# Side-chain changes in a minibinder against GrpE

The target is the bacterial protein GrpE: MENDSTQTEEKDIAQQDDQTQNQEQENTLEQEDYQKKYQELQENYVRVHADFENTKKRLERDKYQALEYAYEKIARDLLPILDTLEKALESAKDAQSSEAIAQGLELTIENLHKVLAKHGIEAIKCDEKFDPNIHDAIMQVPSDQKEDGDIVQVLQKGYKYKERVLRPAMVSIAKN

The starting design is a 71-residue minibinder: MTERERIRKAWIEAMEAFNKLVEEYEDDESEAAKDLRLLGLIFRGHFLMAEGDEEGAEEAFEEVEERLRRR

Predicted complex (target, then binder):
């Protein structure tokens, strides 16, 4: 007789345990599923922002490259004009031409150099030593004042854009 | 040809070449192209002053000032 009550009581307890266990499993699965979806959303958010930042960096790099190309192209096109003006100024000084003509040429050349310098374009220095990377020796002349192979005269100015030679300087060198 | 005529001819040739260069970059919106257009006006101003055309030179320089105000 005690066995029938014990079995009934165990059956009732087992049924309660099954129902409680099923509800806890369903609640746990819903919480894990929600947490997994939330993590996936966070990972997608991070990936989208990383892709956006990479696209911004690429577009900025492309802009800087295009800007650099435009400056160099314009500078190369200006060099023959500058050469013509500098020849005219030399002739004006040698012939002692009118002050107005020589002054106008001088101011024009000065303004052209200022604009070139603003954009990183500078004349190649021709101080004393010949450097075949930036100078082009087109004539040899005797010189009492220079060592053999040193620059005597600049015949045509050279220019560089930052570290890149746009055009070497054409010079004469001493041959003693 | 006289030396003065040679110098003037070289200046005119440079100015004409410069005007072609300005035209080539007419639609370019870069700062270099904007400076090129300002240089063209400055170049013209100095040439006109040397030729004795002070009114024309002043017009060129006034245009430079106007464009700089817009930047």
């Amino acid at each position: 007789m005690e066995n029938d009550s014990t079995q009934t009581e165990e059956k009732d307890i087992a049924q309660q345990d099954d129902q409680t266990q099923n509800q806890e499993q369903e609640n746990t699965l819903e919480q894990e599923d929600y947490q997994k979806k939330y993590q996936e959303l966070q990972e997608n958010y991070v990936r989208v922002h990383a892709d956006f930042e990479n696209t911004k960096k690429r577009l900025e790099r492309d802009k800087y490259q295009a800007l650099e190309y435009a400056y160099e192209k314009i500078a190369r096109d200006l060099l023959p004009i500058l050469d013509t003006l500098e020849k005219a100024l030399e002739s004006a000084k040698d012939a002692q031409s009118s002050e107005a003509i020589a002054q106008g040429l001088e101011l024009t050349i000065e303004n052209l150099h200022k604009v070139l310098a603003k954009h990183g374009i500078e004349a190649i220095k021709c101080d004393e030593k010949f450097d075949p990377n930036i100078h082009d020796a087109i004539m040899q002349v005797p010189s009492d004042q220079k060592e053999d192979g040193d620059i005597v005269q600049v015949l045509q100015k050279g220019y560089k854009y930052k570290e890149r030679v746009l055009r070497p300087a054409m010079v004469s060198i001493a041959k003693n | 040809m006289t030396e003065r005529e040679r110098i003037r001819k070289a200046w005119i040739e440079a100015m004409e070449a410069f005007n072609k260069l300005v035209e080539e970059y007419e639609d370019d919106e870069s700062e270099a192209a904007k400076d090129l257009r300002l240089l063209g006006l400055i170049f013209r101003g100095h040439f006109l002053m040397a030729e004795g055309d002070e009114e024309g030179a002043e017009e060129a320089f006034e245009e430079v000032e106007e464009r700089l105000r817009r930047r």

All structures and binding effects described here were predicted by computation, and none was measured.

## Trial 1: A32R

A32, in the binder's second helix, had no assignable contacts because the starting design could not be placed reliably on GrpE. Changing it to arginine was predicted to be deleterious. The placement remained uncertain, so no contact explained the result, and the starting design stayed as the parent sequence, the best so far.

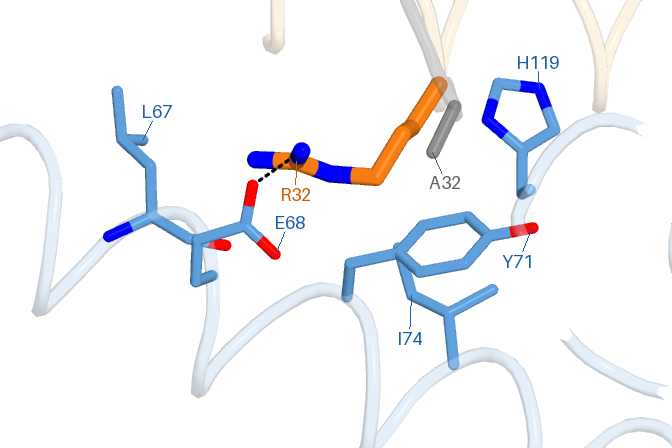
A32R near target Y71, I74 and H119, with the old side chain in gray, the new one in orange and target residues in blue. Dashes in these pictures mark polar contacts in a single prediction; a bond that most other predictions lack is treated as absent in the text.

## Trial 2: D35E

This change lengthened an acidic side chain in the second helix, where D35 likewise had no dependable partners. The predicted effect was neutral. The binder still lacked a well-defined position, and D35 stayed.

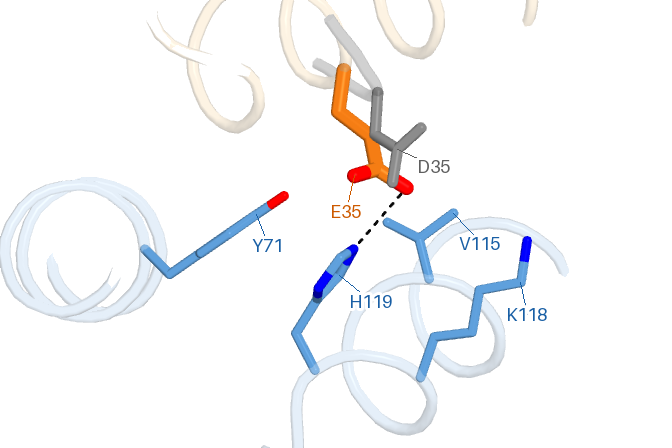
D35E with target Y71, V115, K118 and H119.

## Trial 3: I7A

I7, in the first helix, also had no contacts that could be trusted. Shortening it to alanine was predicted to be strongly beneficial. The binder now settled into a definite position, with A7 against target S91 and A92. The helices probably approached too closely here to accommodate isoleucine. I7A entered the parent sequence.

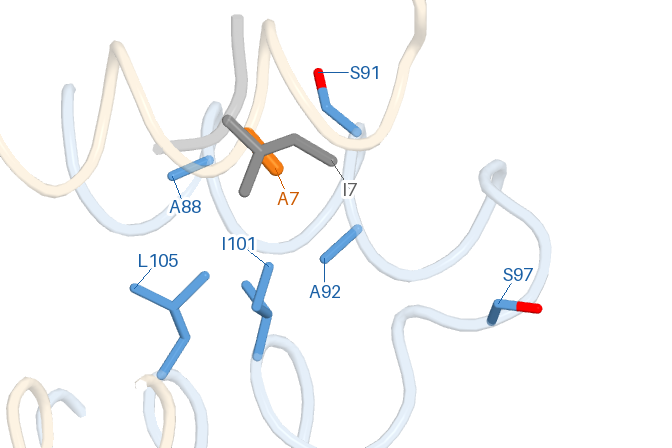
I7A with target A88, S91, A92 and I101.

## Trial 4: A7V

Valine next replaced A7, which lay against target S91 and A92. The prediction was strongly deleterious, and the binder's placement became uncertain again. Valine branches next to the backbone, as isoleucine does, and even this smaller side chain seemed too bulky. A7 was kept.

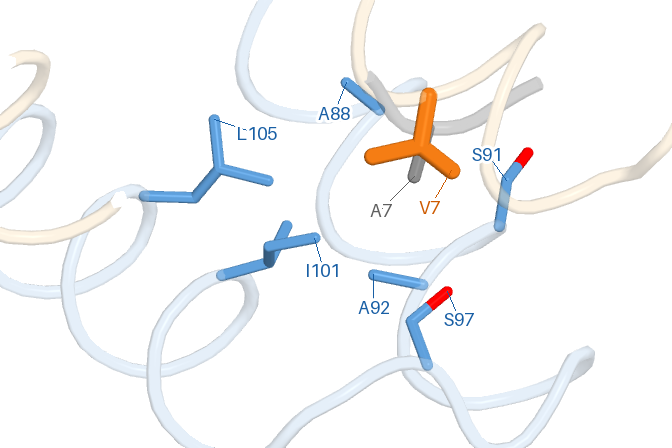
A7V with target A88, S91, A92 and I101.

## Trial 5: A14V

Two turns along the first helix, A14 rested on target T84 and L85. A valine here was predicted to be strongly deleterious and left no reliable binding arrangement. The extra methyl groups likely crowded another close approach between the helices, so alanine remained.

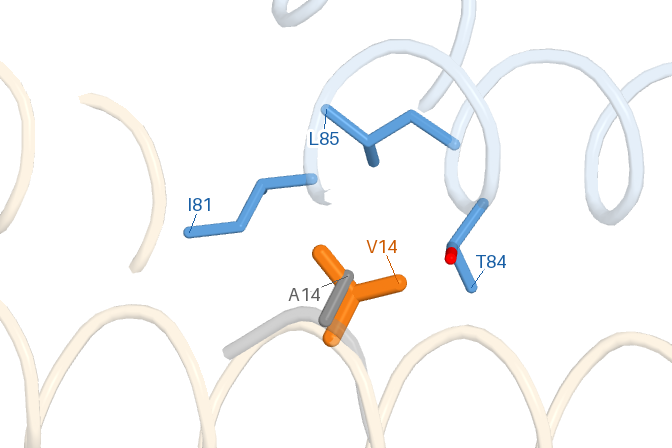
A14V with target I81, T84 and L85.

## Trial 6: A10I and L39A

A10 in the first helix touched target A88, while L39 in the second lay against target N111 and V115. Enlarging the former and trimming the latter was predicted to be strongly deleterious.

I10 reached target T84, K87 and A88, but A39 only grazed N111, L112 and V115. Despite new contacts from binder F18 and D35, the hydrogen bonds from binder E3 to target S91 and binder H46 to target N111 disappeared, as did binder F43's contact with target L112. Crowding at 10, a cavity at 39, or both could have been responsible. Neither change was kept.

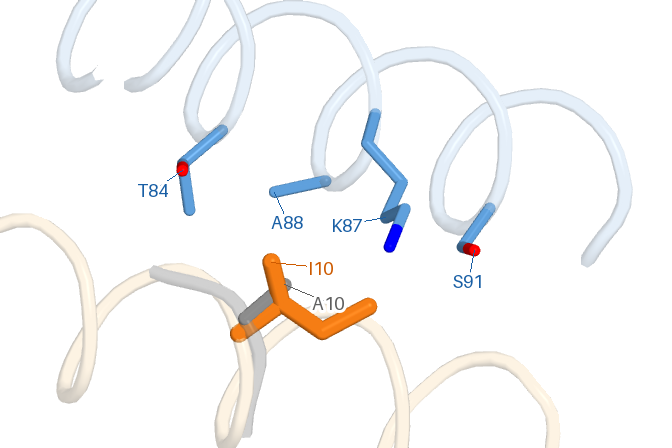
A10I with target T84, K87, A88 and S91.

## Trial 7: D35V

In the parent sequence, D35 formed a salt bridge with target K118 and a hydrogen bond with H119. Substituting valine was predicted to be deleterious. V35 touched target Y71 and H119 but could make neither polar interaction. Some packing appeared elsewhere, while binder E3 and E24 lost their bonds to target S91 and K73. Nonpolar contact apparently could not replace the carboxylate, and D35 was retained.

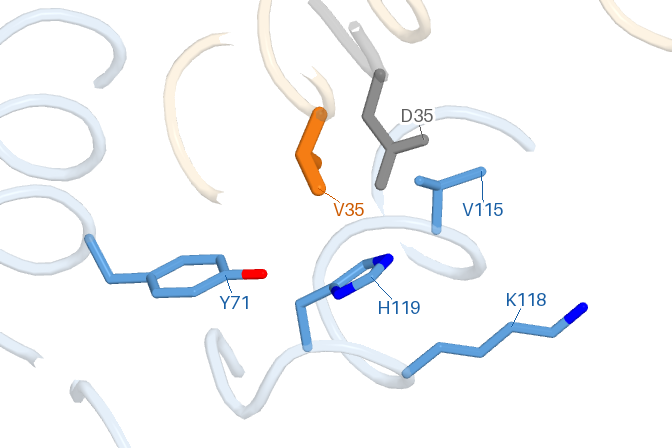
D35V with target Y71, V115, K118 and H119.

## Trial 8: F18L

F18, in the first helix, covered target L78 and I81. Leucine, though also hydrophobic, was predicted to be strongly deleterious. It touched I81 but no longer reached L78, suggesting that this patch needed the ring's length and breadth. The parent sequence kept F18.

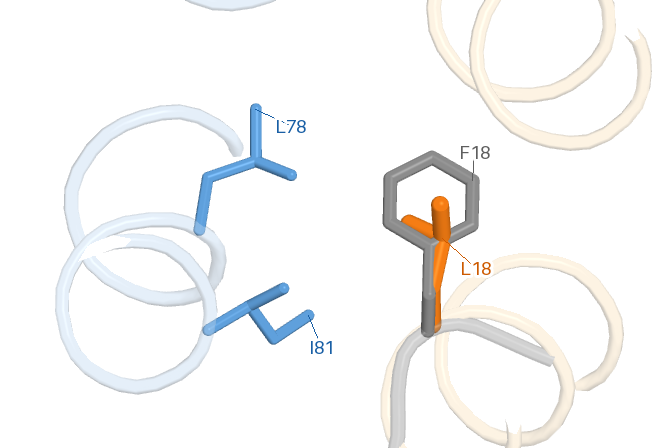
F18L with target L78 and I81.

## Trial 9: A7M

This trial put flexible methionine in place of A7, beside target S91 and A92. Once more the predicted effect was strongly deleterious, with no dependable placement. Methionine is unbranched, so size looked like the problem it shared with valine and isoleucine. A7 stayed.

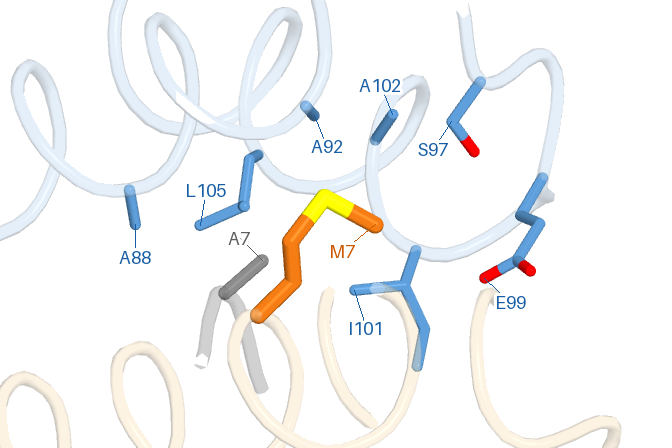
A7M with target A88, A92, I101 and L105.

## Trial 10: E24R and A32N

E24, late in the first helix, formed a salt bridge with target K73 while sitting near the like-charged D77. A32 touched target Y71. Together, E24R and A32N were predicted to be strongly deleterious.

R24 paired with target D77 but came close to the positive K73, trading one repulsion for another. N32 touched target Y71 and H119, perhaps at the cost of partly burying a polar amide. The contacts did not establish which change mattered more, and both were discarded.

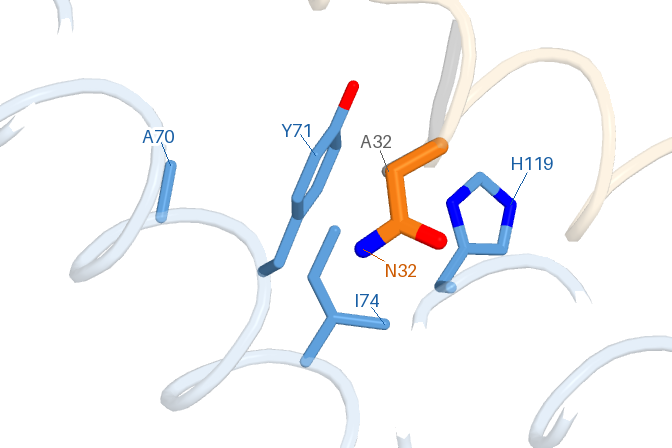
A32N with target A70, Y71, I74 and H119.

## Trial 11: A10G

A10's methyl group sat against target A88. Removing it was predicted to be beneficial, even though G10 only brushed target T84 and A88. Glycine usually costs helix stability, so the gain may have come from letting the helices sit more comfortably together. That fit trial 6, although isoleucine was never tested alone. A10G was carried forward.

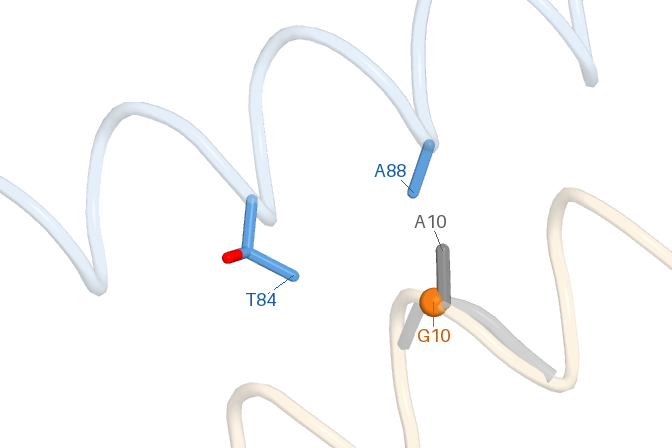
A10G with target T84 and A88.

## Trial 12: E3K

Near the binder's N-terminus, E3 hydrogen-bonded to target S91, touched A95 and lay near the negative D94. Reversing its charge came out neutral in the prediction. K3 touched target D94 and A95, but the hydrogen bond was gone, as was binder R6's contact with S91. Relief of repulsion may have offset those losses. E3 remained.

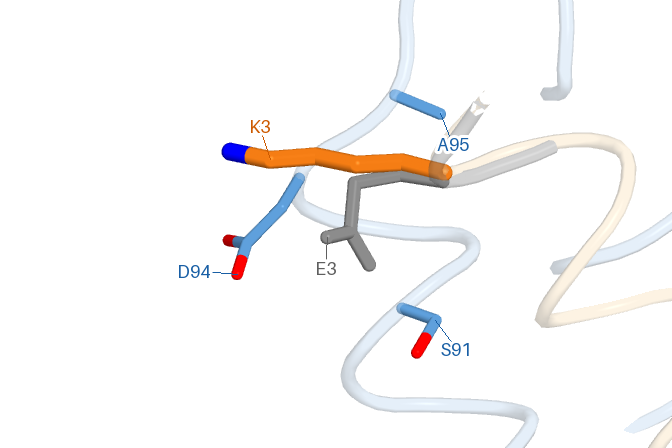
E3K with target S91, D94 and A95.

## Trial 13: A32F and H46N

Both changes fell in the second helix. A32 touched only target Y71, while H46 lay against target L107 and T108 and hydrogen-bonded to N111. The pair was predicted to be beneficial.

F32 reached into a largely hydrophobic pocket of target Y71, I74, V115, L116, H119 and I121. N46 still touched L107 and now hydrogen-bonded to both T108 and N111. Binder S30 also met target Y71, while binder E24 lost its salt bridge to target K73 and binder Y25 its hydrogen bonds to K73 and D77. Pocket filling, better hydrogen bonding, or both plausibly outweighed these losses. Both changes joined the parent sequence.

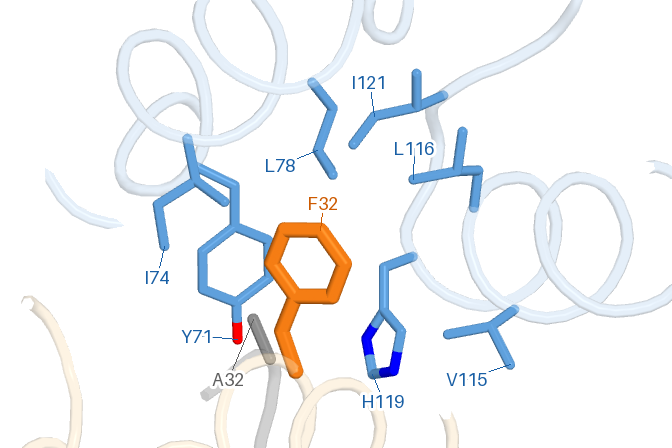
A32F with target Y71, I74, V115, L116, H119 and I121.

## Trial 14: W11F

W11, in the first helix, lay across target I101, G104 and L105. The smaller phenylalanine was predicted to be neutral. It lost I101 but still covered G104 and L105, with minor contact rearrangements elsewhere. Either ring seemed adequate over the flat surface at the target's glycine, and W11 was left in place.

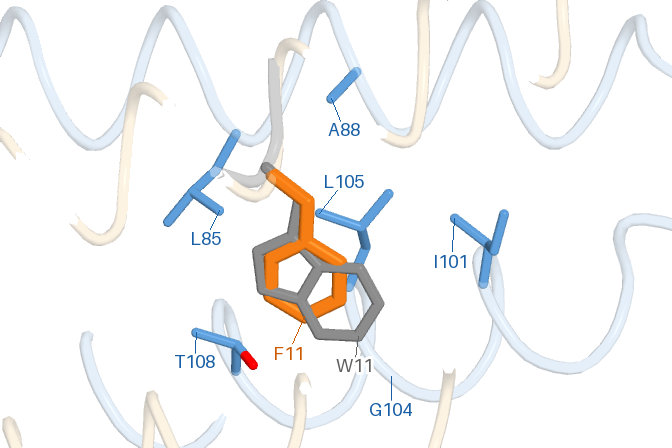
W11F with target I101, G104 and L105.

## Trial 15: F32N

Here asparagine replaced F32, which filled the pocket between target Y71 and I121. This change was predicted to be deleterious. N32 touched Y71 and hydrogen-bonded to H119 but gave up I74, V115, L116 and I121. Among other shifts, binder N46 lost its hydrogen bond to target N111, and binder Y25 regained one to K73. With N46 present in both designs, the comparison supported a contribution from the ring itself, probably through hydrophobic burial. F32 was retained.

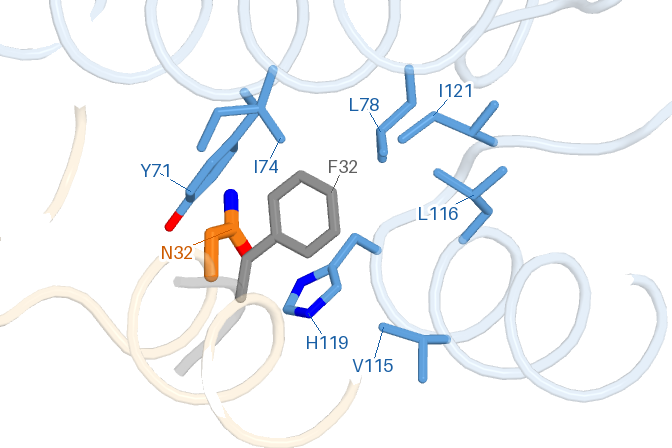
F32N with target Y71, I74, V115, L116, H119 and I121.

## Trial 16: I42T

I42, in the second helix, made only glancing contact with target N111. The prediction for threonine was neutral. T42 touched N111 just as lightly, and binder L36 picked up target L78. Position 42 appeared too peripheral for the change to matter, so I42 stayed.

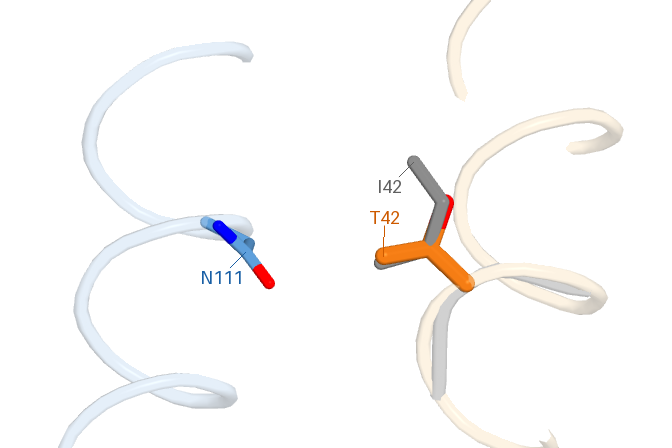
I42T with target N111.

## Trial 17: E3K and Y25R

E3 still hydrogen-bonded to target S91 near D94 and A95, and Y25, at the far end of the first helix, touched target I74. Making both positive was predicted to be neutral.

K3 behaved as in trial 12. R25 kept the I74 contact and formed a salt bridge with target D77, but it also approached the like-charged K73, and binder L21 lost target I81. Gains and losses probably balanced, and neither change was adopted.

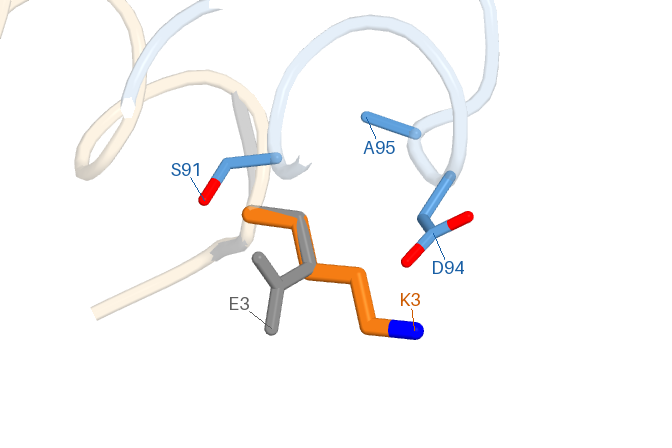
E3K with target S91, D94 and A95.

## Trial 18: R4Q

R4, early in the first helix, hydrogen-bonded to the backbone of target S97 and touched I101. Glutamine was predicted to be neutral. It preserved the I101 contact without the hydrogen bond, suggesting that this bond to a target loop contributed little. R4 was kept.

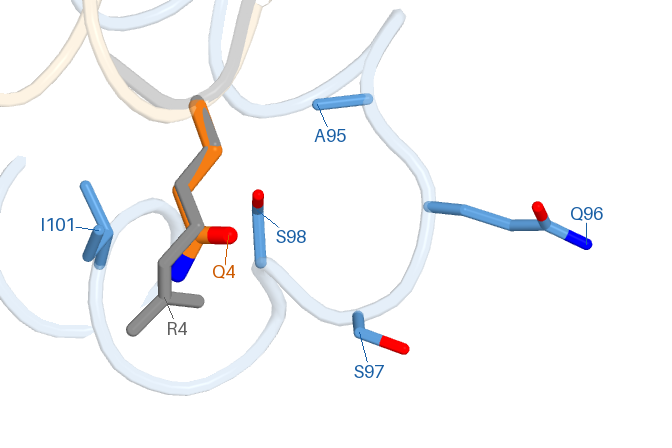
R4Q with target S97 and I101.

## The best design

The best design came from trial 13 and carried I7A, A10G, A32F and H46N. It was predicted to bind far better than the starting design, with a confidently modelled interface.

Its sequence was: MTERERARKGWIEAMEAFNKLVEEYEDDESEFAKDLRLLGLIFRGNFLMAEGDEEGAEEAFEEVEERLRRR

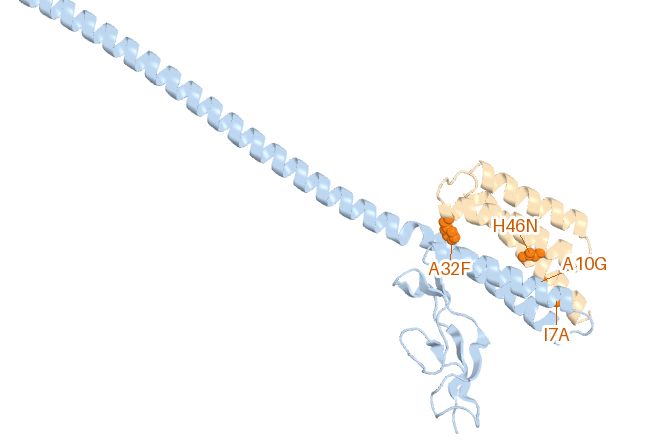
The final complex, with GrpE in pale blue, the binder in pale orange and side chains that differ from the start as orange spheres.

## What GrpE wants from a binder

The predictions favored small residues where the binder's first helix passed target T84 through A92: alanine at 7 and 14, and glycine at 10. Added bulk there was the clearest thing to avoid. Large hydrophobic residues were favored nearby, with either tested aromatic at 11 over target G104 and L105, and phenylalanine rather than leucine at 18 against L78 and I81.

On the second helix, the predictions favored phenylalanine over asparagine at 32, in the pocket beside target Y71, and aspartate over valine at 35, facing K118 and H119. Binder L39 and F43 covered target T108, N111, L112 and V115, and binder N46 hydrogen-bonded to T108 and N111, although their individual contributions were not isolated.

Binder positions 3, 4, 25 and 42 tolerated the changes tried. Arginine near the target's oppositely charged K73 and D77 brought repulsion along with attraction and showed no predicted gain, so the predictions favored attending to steric fit and hydrophobic coverage before adding charges at the edge.